Designing an antibody against a Bradyrhizobium DUF6894 protein

The antibody Fv studied here covers a varied surface of a DUF6894 domain-containing protein from Bradyrhizobium: a helical stretch running from methionine and alanines to charged residues, strands bearing aromatic rings, and an acidic loop. All structures and outcomes below come from a prediction model rather than measurement, and real binding may differ.

Target: MTRYFFDYRPSDSEVAIDETGHELESLDAARAMAFAALGDAAFDKGRDAHEFRLTIDIREGSEVVGTATVTISTT

Starting design: VH: QVELVQSGAEVKKPGESLKISCKGSGYTFEFHYIGWVRQAPGKGLEWMGEIFFYNSATEYSPSFQGQVTISADKSISTAYLQWSSLKASDTAMYYCARRIVDQFQFRYWGQGTLVTVSS VL: DIALTQPASVSGSPGQSITISCTGTSSDILGRYLVSWYQQHPGKAPKLMIYENSYRPSGVSNRFSGSKSGNTASLTISGLQAEDEADYYCSSKGSRRREIVFGGGTKLTVL

Co-folded model of the target and the binder:
């Protein structure tokens, strides 16, 4: 079990730092959680906006060990 | 179409136990929290704690640690807030609200459960 | 302890603009975290009006706008209307074990 932290970036200049983290079995499990969270976030925000980019940085301690991004664009 | 429906108003006496509920519907994503928010009469909103539905992990505000129990039954998409021994100072409106991992705003709220504790 | 400070009350006349402030007691709260605003009418659940500092949920009037600069967030209501009379709360992530923090609330009176 390793504690992974998930920092959420709704834009290039804004971030919400995760200070609590989650105990997970592997980096693959952390990636799966990040993708699921981004999917739910995109579902909610997609009703409010037509174009956005959301990013989660996955940290182990202070080191970014993975990054997940969703980009939504509609015409 | 996300909906949170709370159990009905309660009138109790000091020392009695109570368990109130919050049933969610309209979503399939299991990586979410249900938080509990207290509002004493004429006062502001206070975050009491939350439960992560995926693994039933709980977090309590220090002000409420040991004062209440937060739990869930995932099979019926329901979260609970529970007191073993109510006090008159527990008289308040109690809301449940939903947030997802990494987001710290409550987009969806239950209608509230009024708990009145008086002798 | 980390807290969000709001004025206890503000007032305005129909058609005016008003601004409600929300200031963290430490720059770590608002300098590092996203701010949300809730409207609450008497006897009703809070309603999310602004999230991620400045985004409006679908169905919220564009008369409501949010901003954040440094350690202070602001909710601005333009073209004030009678139905805007309510309590308003800012909110943000807090420190560990205080995942959600609410401001003390501001009562808006429309004169």
């Amino acid at each position: 079990m390793t504690r992974y932290f998930f920092d959420y970036r709704p834009s290039d200049s804004e971030v919400a730092i995760d200070e609590t983290g989650h105990e997970l079995e592997s980096l693959d499990a952390a990636r799966a959680m990040a993708f699921a969270a981004l999917g739910d976030a995109a579902f909610d925000k997609g009703r409010d906006a037509h174009e956005f980019r959301l990013t989660i940085d996955i940290r182990e301690g202070s080191e970014v060990v993975g990054t997940a991004t969703v980009t939504i664009s509609t015409t | 179409q996300v909906e949170l429906v709370q159990s009905g108003a309660e009138v109790k006496k000091p020392g009695e136990s109570l368990k109130i509920s919050c049933k969610g519907s309209g979503y399939t994503f299991e990586f979410h929290y249900i938080g509990w928010v207290r509002q004493a009469p004429g006062k502001g909103l206070e975050w009491m704690g939350e439960i992560f539905f995926y693994n039933s992990a709980t977090e309590y505000s220090p002000s409420f640690q040991g004062q209440v129990t937060i739990s869930a039954d995932k099979s019926i998409s329901t979260a609970y807030l529970q007191w073993s021994s109510l006090k008159a100072s527990d008289t308040a409106m109690y809301y449940c609200a939903r947030r997802i991992v990494d987001q710290f705003q409550f987009r969806y709220w239950g209608q509230g459960t009024l708990v009145t504790v008086s002798s | 302890d980390i807290a969000l400070t709001q004025p206890a009350s503000v007032s305005g006349s129909p058609g005016q603009s008003i601004t409600i402030s929300c200031t963290g007691t430490s720059s770590d709260i608002l300098g590092r975290y996203l701010v949300s605003w809730y409207q609450q009418h008497p006897g009703k659940a809070p309603k999310l009006m602004i999230y991620e500092n400045s985004y409006r949920p679908s169905g919220v009037s564009n008369r409501f706008s949010g901003s954040k600069s440094g350690n202070t967030a602001s909710l601005t209501i333009s073209g004030l209307q009678a139905e805007d009379e309510a309590d308003y709360y800012c909110s943000s992530k807090g420190s560990r074990r205080r995942e959600i923090v609410f401001g003390g609330g501001t009562k808006l009176t429309v004169l």

HC and LC mark the antibody's heavy and light chains, each numbered sequentially; unmarked residues belong to the target. Each variant is compared with the parent, the best design so far.

What happens with phenylalanine in place of LC Leu34 and LC Tyr55, aspartate in place of LC Asn53, and threonine in place of LC Ser95? Predicted binding is essentially unchanged, and the parent stays. LC Phe34 keeps Pro10, Glu14 and Ala16 but loses Tyr8, LC Asp53 gives up a hydrogen bond to Glu14, and LC Phe55 still rests against Lys45. These losses appear tolerable.

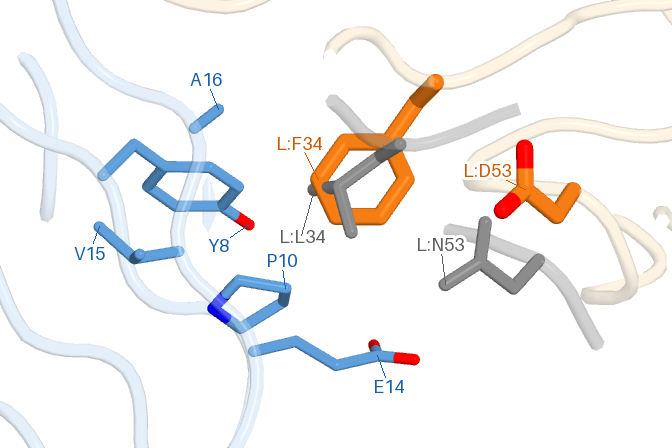
Phenylalanine replaces LC Leu34 and aspartate LC Asn53 near Tyr8 and Glu14, with old side chains gray, new ones orange and target residues blue. Throughout, dashed lines are the polar contacts of just the one model drawn; the description keeps to bonds found in a majority of the models.

What about isoleucine in place of HC Gln103 and serine in place of LC Tyr33? Predicted affinity rises sharply, and this becomes the parent. HC Ile103 keeps Tyr8 but loses Ala41, and the serine sacrifices a hydrogen bond to Glu19. Meanwhile HC Ile100 gains Ala37 and HC Val101 gains Met33. Better nonpolar packing may outweigh the losses, though neither substitution can be credited alone.

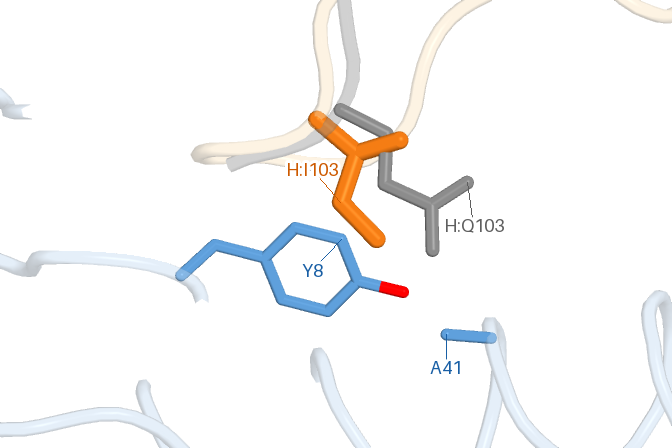
Isoleucine replaces HC Gln103 near Tyr8 and Ala41.

How does aspartate in place of HC Asn55 fare alongside tyrosine in place of HC Phe104? The pair is predicted to be helpful and is kept. HC position 55 makes no lasting contact either way, and either ring lies against Ala16, so direct contacts do not explain the gain. Elsewhere, HC Ile103 reaches Ala41 and LC Ser33 forms a backbone hydrogen bond with Val15.

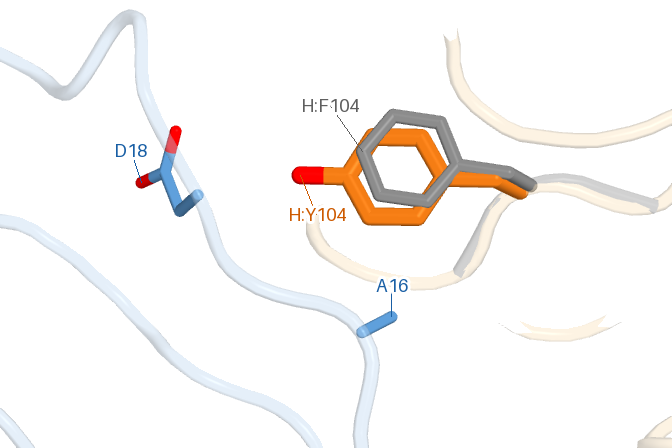
Tyrosine replaces HC Phe104 near Ala16 and Asp18.

What follows from proline in place of HC Phe29, serine in place of HC Tyr33, threonine in place of HC Asp102 and glycine in place of LC Arg96? Predicted binding is improved, and all four carry forward. Threonine keeps the contact with Phe6 while removing a negative charge near Asp18, plausibly easing repulsion. The glycine backbone hydrogen-bonds to Glu19 and Thr20, and HC Arg98 gains a salt bridge to Asp44, although the proline loses Asp40.

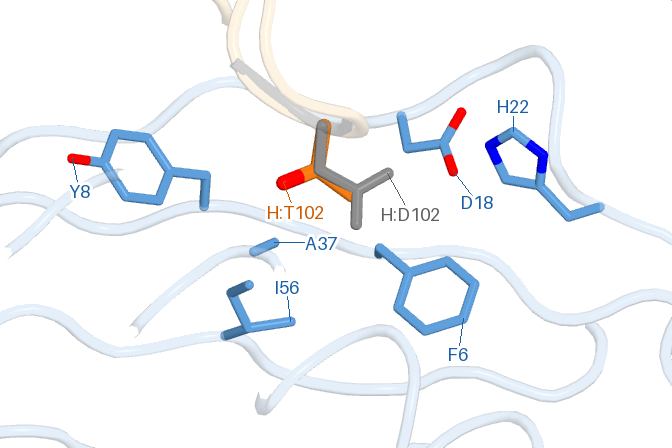
Threonine replaces HC Asp102 near Phe6, Tyr8 and Asp18.

And glycine in place of HC Arg107, with leucine in place of HC Tyr108? Predicted affinity falls steeply. The arginine's salt bridges to Asp44 and Asp48 vanish, as do the tyrosine's hydrogen bonds to Asp44 and Arg47. Neither new side chain has a polar group, which probably leaves this charged patch without suitable partners. The parent stands.

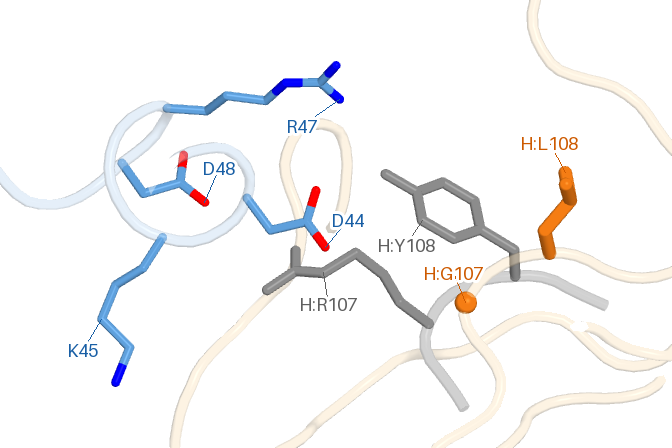
Glycine replaces HC Arg107 and leucine HC Tyr108 near Asp44, Arg47 and Asp48.

What would you expect from isoleucine in place of HC Arg98 and tryptophan in place of LC Gly31? The variant is inferior by the score and is dropped. Uncharged isoleucine cannot maintain the salt bridge to Asp44, and tryptophan finds no stable contact where glycine grazed Val15. HC His32 also loses its hydrogen bond to Asp40.

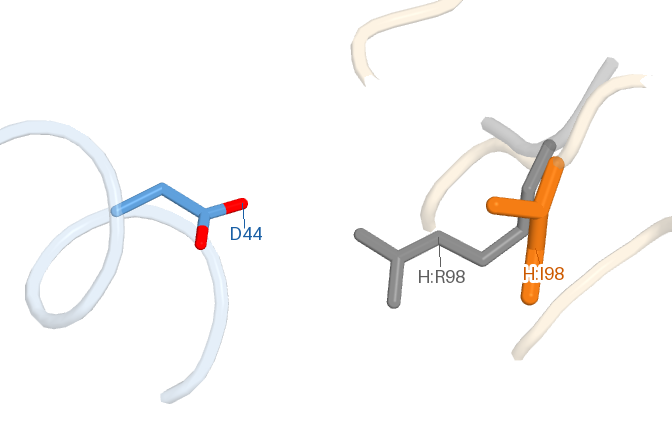
Isoleucine replaces HC Arg98 near Asp44.

What does asparagine do in place of both HC Phe52 and LC Tyr55? Predicted binding is reduced, so the rings stay. The phenylalanine lay against His22 and Met33, and the tyrosine against Lys45. The smaller, polar asparagines only brush His22 and Lys45, suggesting a cost in lost packing.

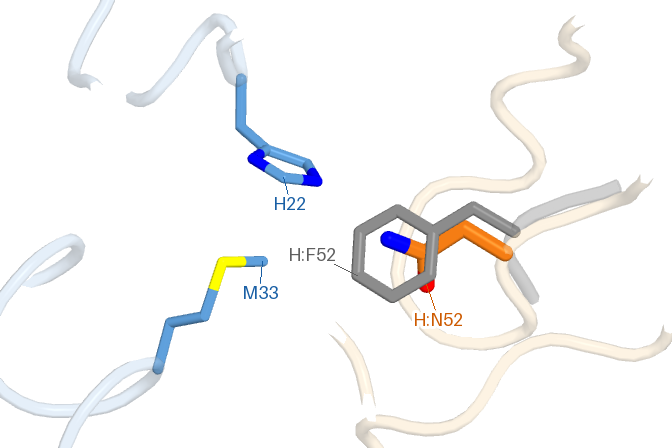
Asparagine replaces HC Phe52 near His22 and Met33.

How about proline in place of HC Val101 and phenylalanine in place of LC Leu34? The pair is predicted to be very harmful and is discarded. Proline retains His22 and Met33, while phenylalanine again loses Tyr8. The links from HC Arg98 to Asp44 and LC Ser33 to Val15 also break. Since this phenylalanine was tolerated earlier, proline's constrained backbone is a suspect, but the parent has changed since then.

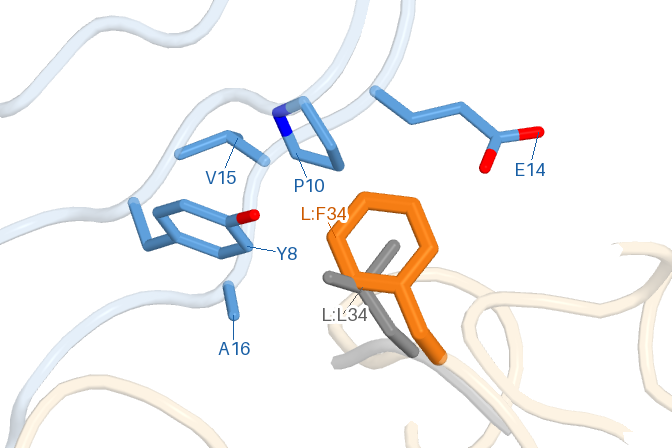
Phenylalanine replaces LC Leu34 near Tyr8, Pro10 and Ala16.

Where do asparagine in place of HC Tyr104 and aspartate in place of LC Ser95 lead? Predicted binding is greatly reduced, and neither is kept. Asparagine loses the ring's contact with Ala16, and aspartate loses serine's faint contact with Glu19. An added negative charge may also be unwelcome beside this acidic loop.

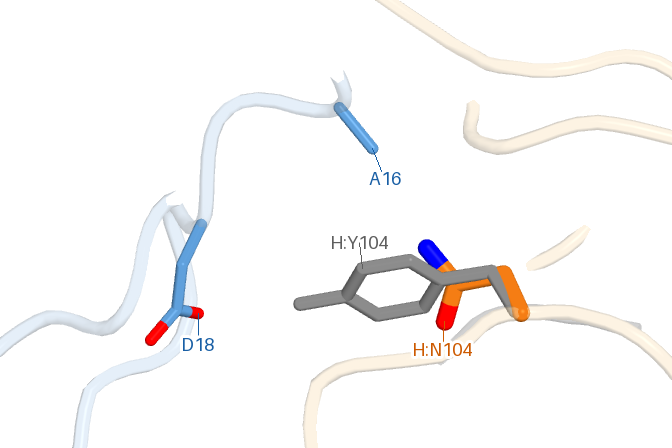
Asparagine replaces HC Tyr104 near Ala16 and Asp18.

What of asparagine in place of LC Gly31, LC Ser58 and LC Arg97, plus arginine in place of LC Ser95? Together they are predicted to be harmless, with no clear gain, so the parent remains. LC position 58 still hydrogen-bonds to Asp48 through backbone, which asparagine supplies equally well. LC Arg95 gains a salt bridge to Glu19, while LC position 97 sheds both its contact with Thr20 and a like charge near Arg3. These effects may cancel.

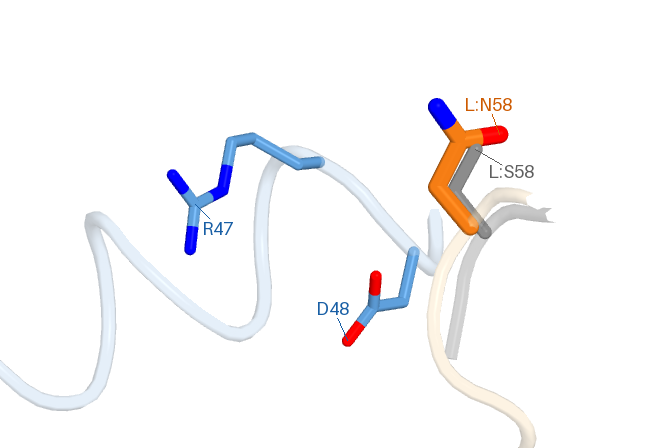
Asparagine replaces LC Ser58 near Arg47 and Asp48.

What comes of leucine in place of HC Ile100 and phenylalanine in place of HC Tyr104? Predicted affinity falls a long way, and the variant is set aside. Leucine keeps Asp40 and Ala41 but misses Ala37, and phenylalanine slips off Ala16. Phenylalanine did reach Ala16 in earlier designs, so leucine's different branching may shift the antibody loop, though the substitutions are not tested separately.

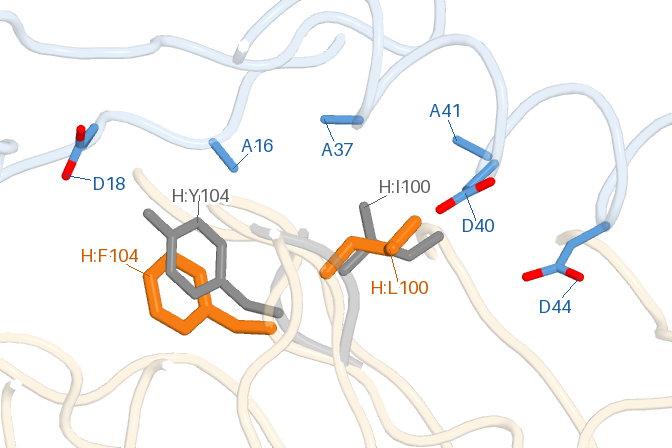
Leucine replaces HC Ile100 and phenylalanine HC Tyr104 near Ala16, Ala37 and Ala41.

How does the parent respond to valine in place of HC Tyr54 and tyrosine in place of LC Leu34? The result is inferior by the score and is not retained. Valine, presumably too short, loses Leu24 and Met33. The new tyrosine keeps Tyr8, Pro10 and Ala16 but, despite its size, no longer meets Glu14 or Val15.

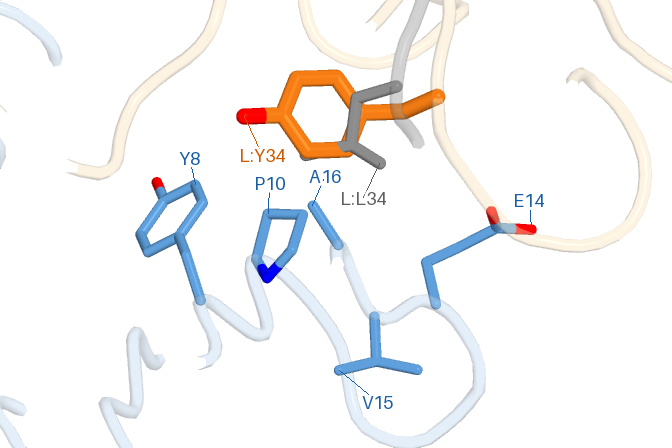
Tyrosine replaces LC Leu34 near Tyr8, Glu14 and Val15.

What if we put histidine in place of HC Arg107 and methionine in place of LC Arg32? Predicted binding is reduced, and the arginines stay. Histidine, shorter and mostly neutral, touches Asp44 without the salt bridges to Asp44 and Asp48. Methionine loses the salt bridge to Glu19 and a backbone hydrogen bond with Ile17. Lost charge pairing is a likely cause.

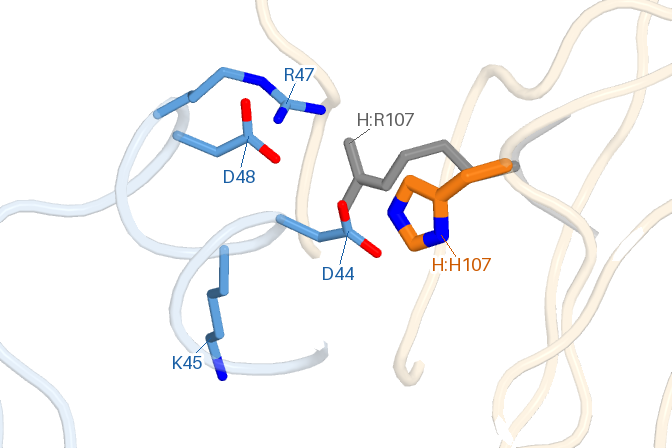
Histidine replaces HC Arg107 near Asp44 and Asp48.

What results from valine in place of HC Phe31, arginine in place of HC Tyr108, tryptophan in place of LC Tyr51 and glycine in place of LC Ser58? This variant is far inferior by the score and is rejected. Valine trades Met33 for Ala37. Arginine loses the hydrogen bonds to Asp44 and Arg47 and sets a like charge beside Arg47. Tryptophan loses Lys45 and Asp48, while glycine preserves the backbone bond to Asp48. Disruption of the charged patch probably contributes.

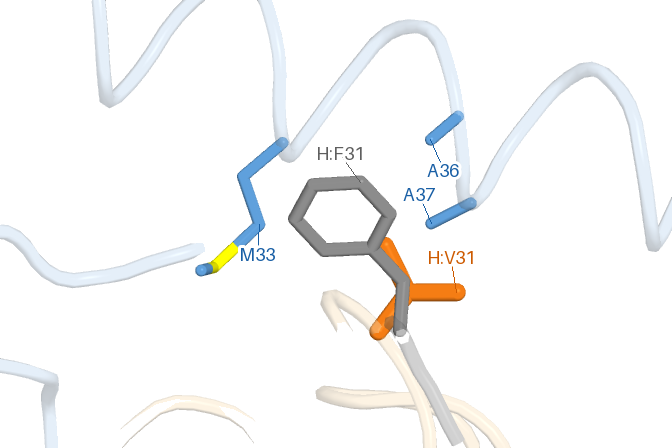
Valine replaces HC Phe31 near Met33, Ala36 and Ala37.

And tyrosine in place of HC Phe31, with asparagine in place of LC Tyr55? Predicted binding is about unchanged, leaving the parent in place. The new ring still covers Met33 and Ala36, while asparagine only skims Lys45. Its tolerance here suggests that the earlier double asparagine variant suffered mainly from losing HC Phe52.

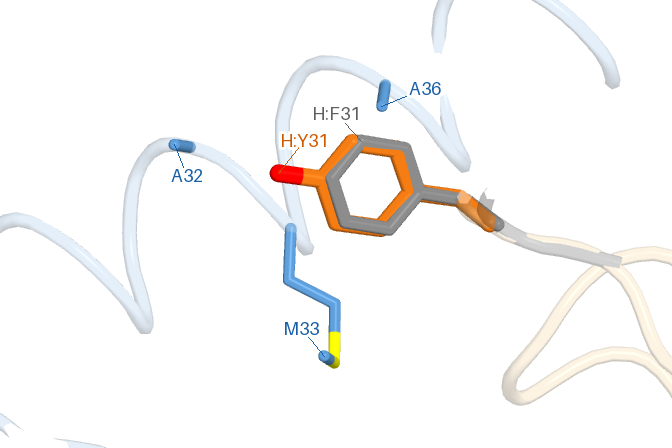
Tyrosine replaces HC Phe31 near Met33 and Ala36.

The best design overall is therefore the fourth variant, far superior to the start by the score and with a confidently predicted interface. It carries HC Pro29, HC Ser33, HC Asp55, HC Thr102, HC Ile103, HC Tyr104, LC Ser33 and LC Gly96.

Final design: VH: QVELVQSGAEVKKPGESLKISCKGSGYTPEFHSIGWVRQAPGKGLEWMGEIFFYDSATEYSPSFQGQVTISADKSISTAYLQWSSLKASDTAMYYCARRIVTIYQFRYWGQGTLVTVSS VL: DIALTQPASVSGSPGQSITISCTGTSSDILGRSLVSWYQQHPGKAPKLMIYENSYRPSGVSNRFSGSKSGNTASLTISGLQAEDEADYYCSSKGSGRREIVFGGGTKLTVL

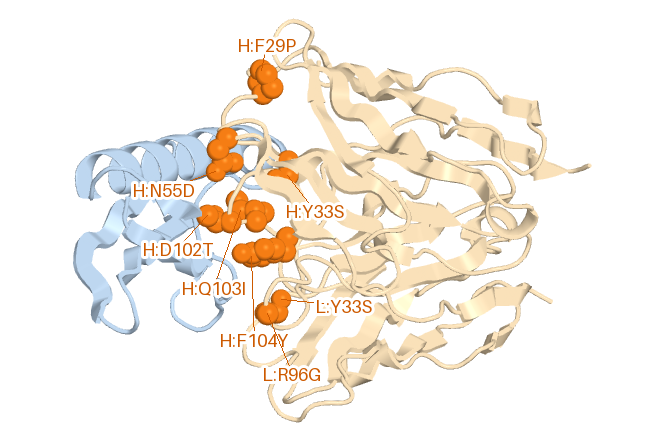
The final complex shows the target in pale blue and the binder in pale orange, with side chains that differ from the start as orange spheres.

So what does this target want? Because substitutions come in groups, individual roles remain inferences. The predictions favor branched nonpolar side chains at HC Ile100, HC Val101 and HC Ile103 against Met33, Ala37, Ala41 and Tyr8. They favor aromatic rings at HC positions 31, 52 and 54 around Met33, and HC Tyr104 over Ala16. LC Leu34 spans the surface around Tyr8 and Ala16, and no variant with a ring there does better.

Around Asp44, Arg47 and Asp48, the predictions favor the positive charges of HC Arg98 and HC Arg107 and the hydrogen bonds of HC Tyr108 and LC Tyr51. Along the acidic loop, they favor LC Arg32 facing Glu19, a neutral HC Thr102 near Asp18, and small residues making backbone bonds at LC positions 33 and 96. They argue against stripping away these charged partners, adding like charges, or shrinking the rings at HC positions 52, 54 and 104. Reshaping HC positions 100 and 101 also looks risky, even with a change as modest as leucine in place of isoleucine.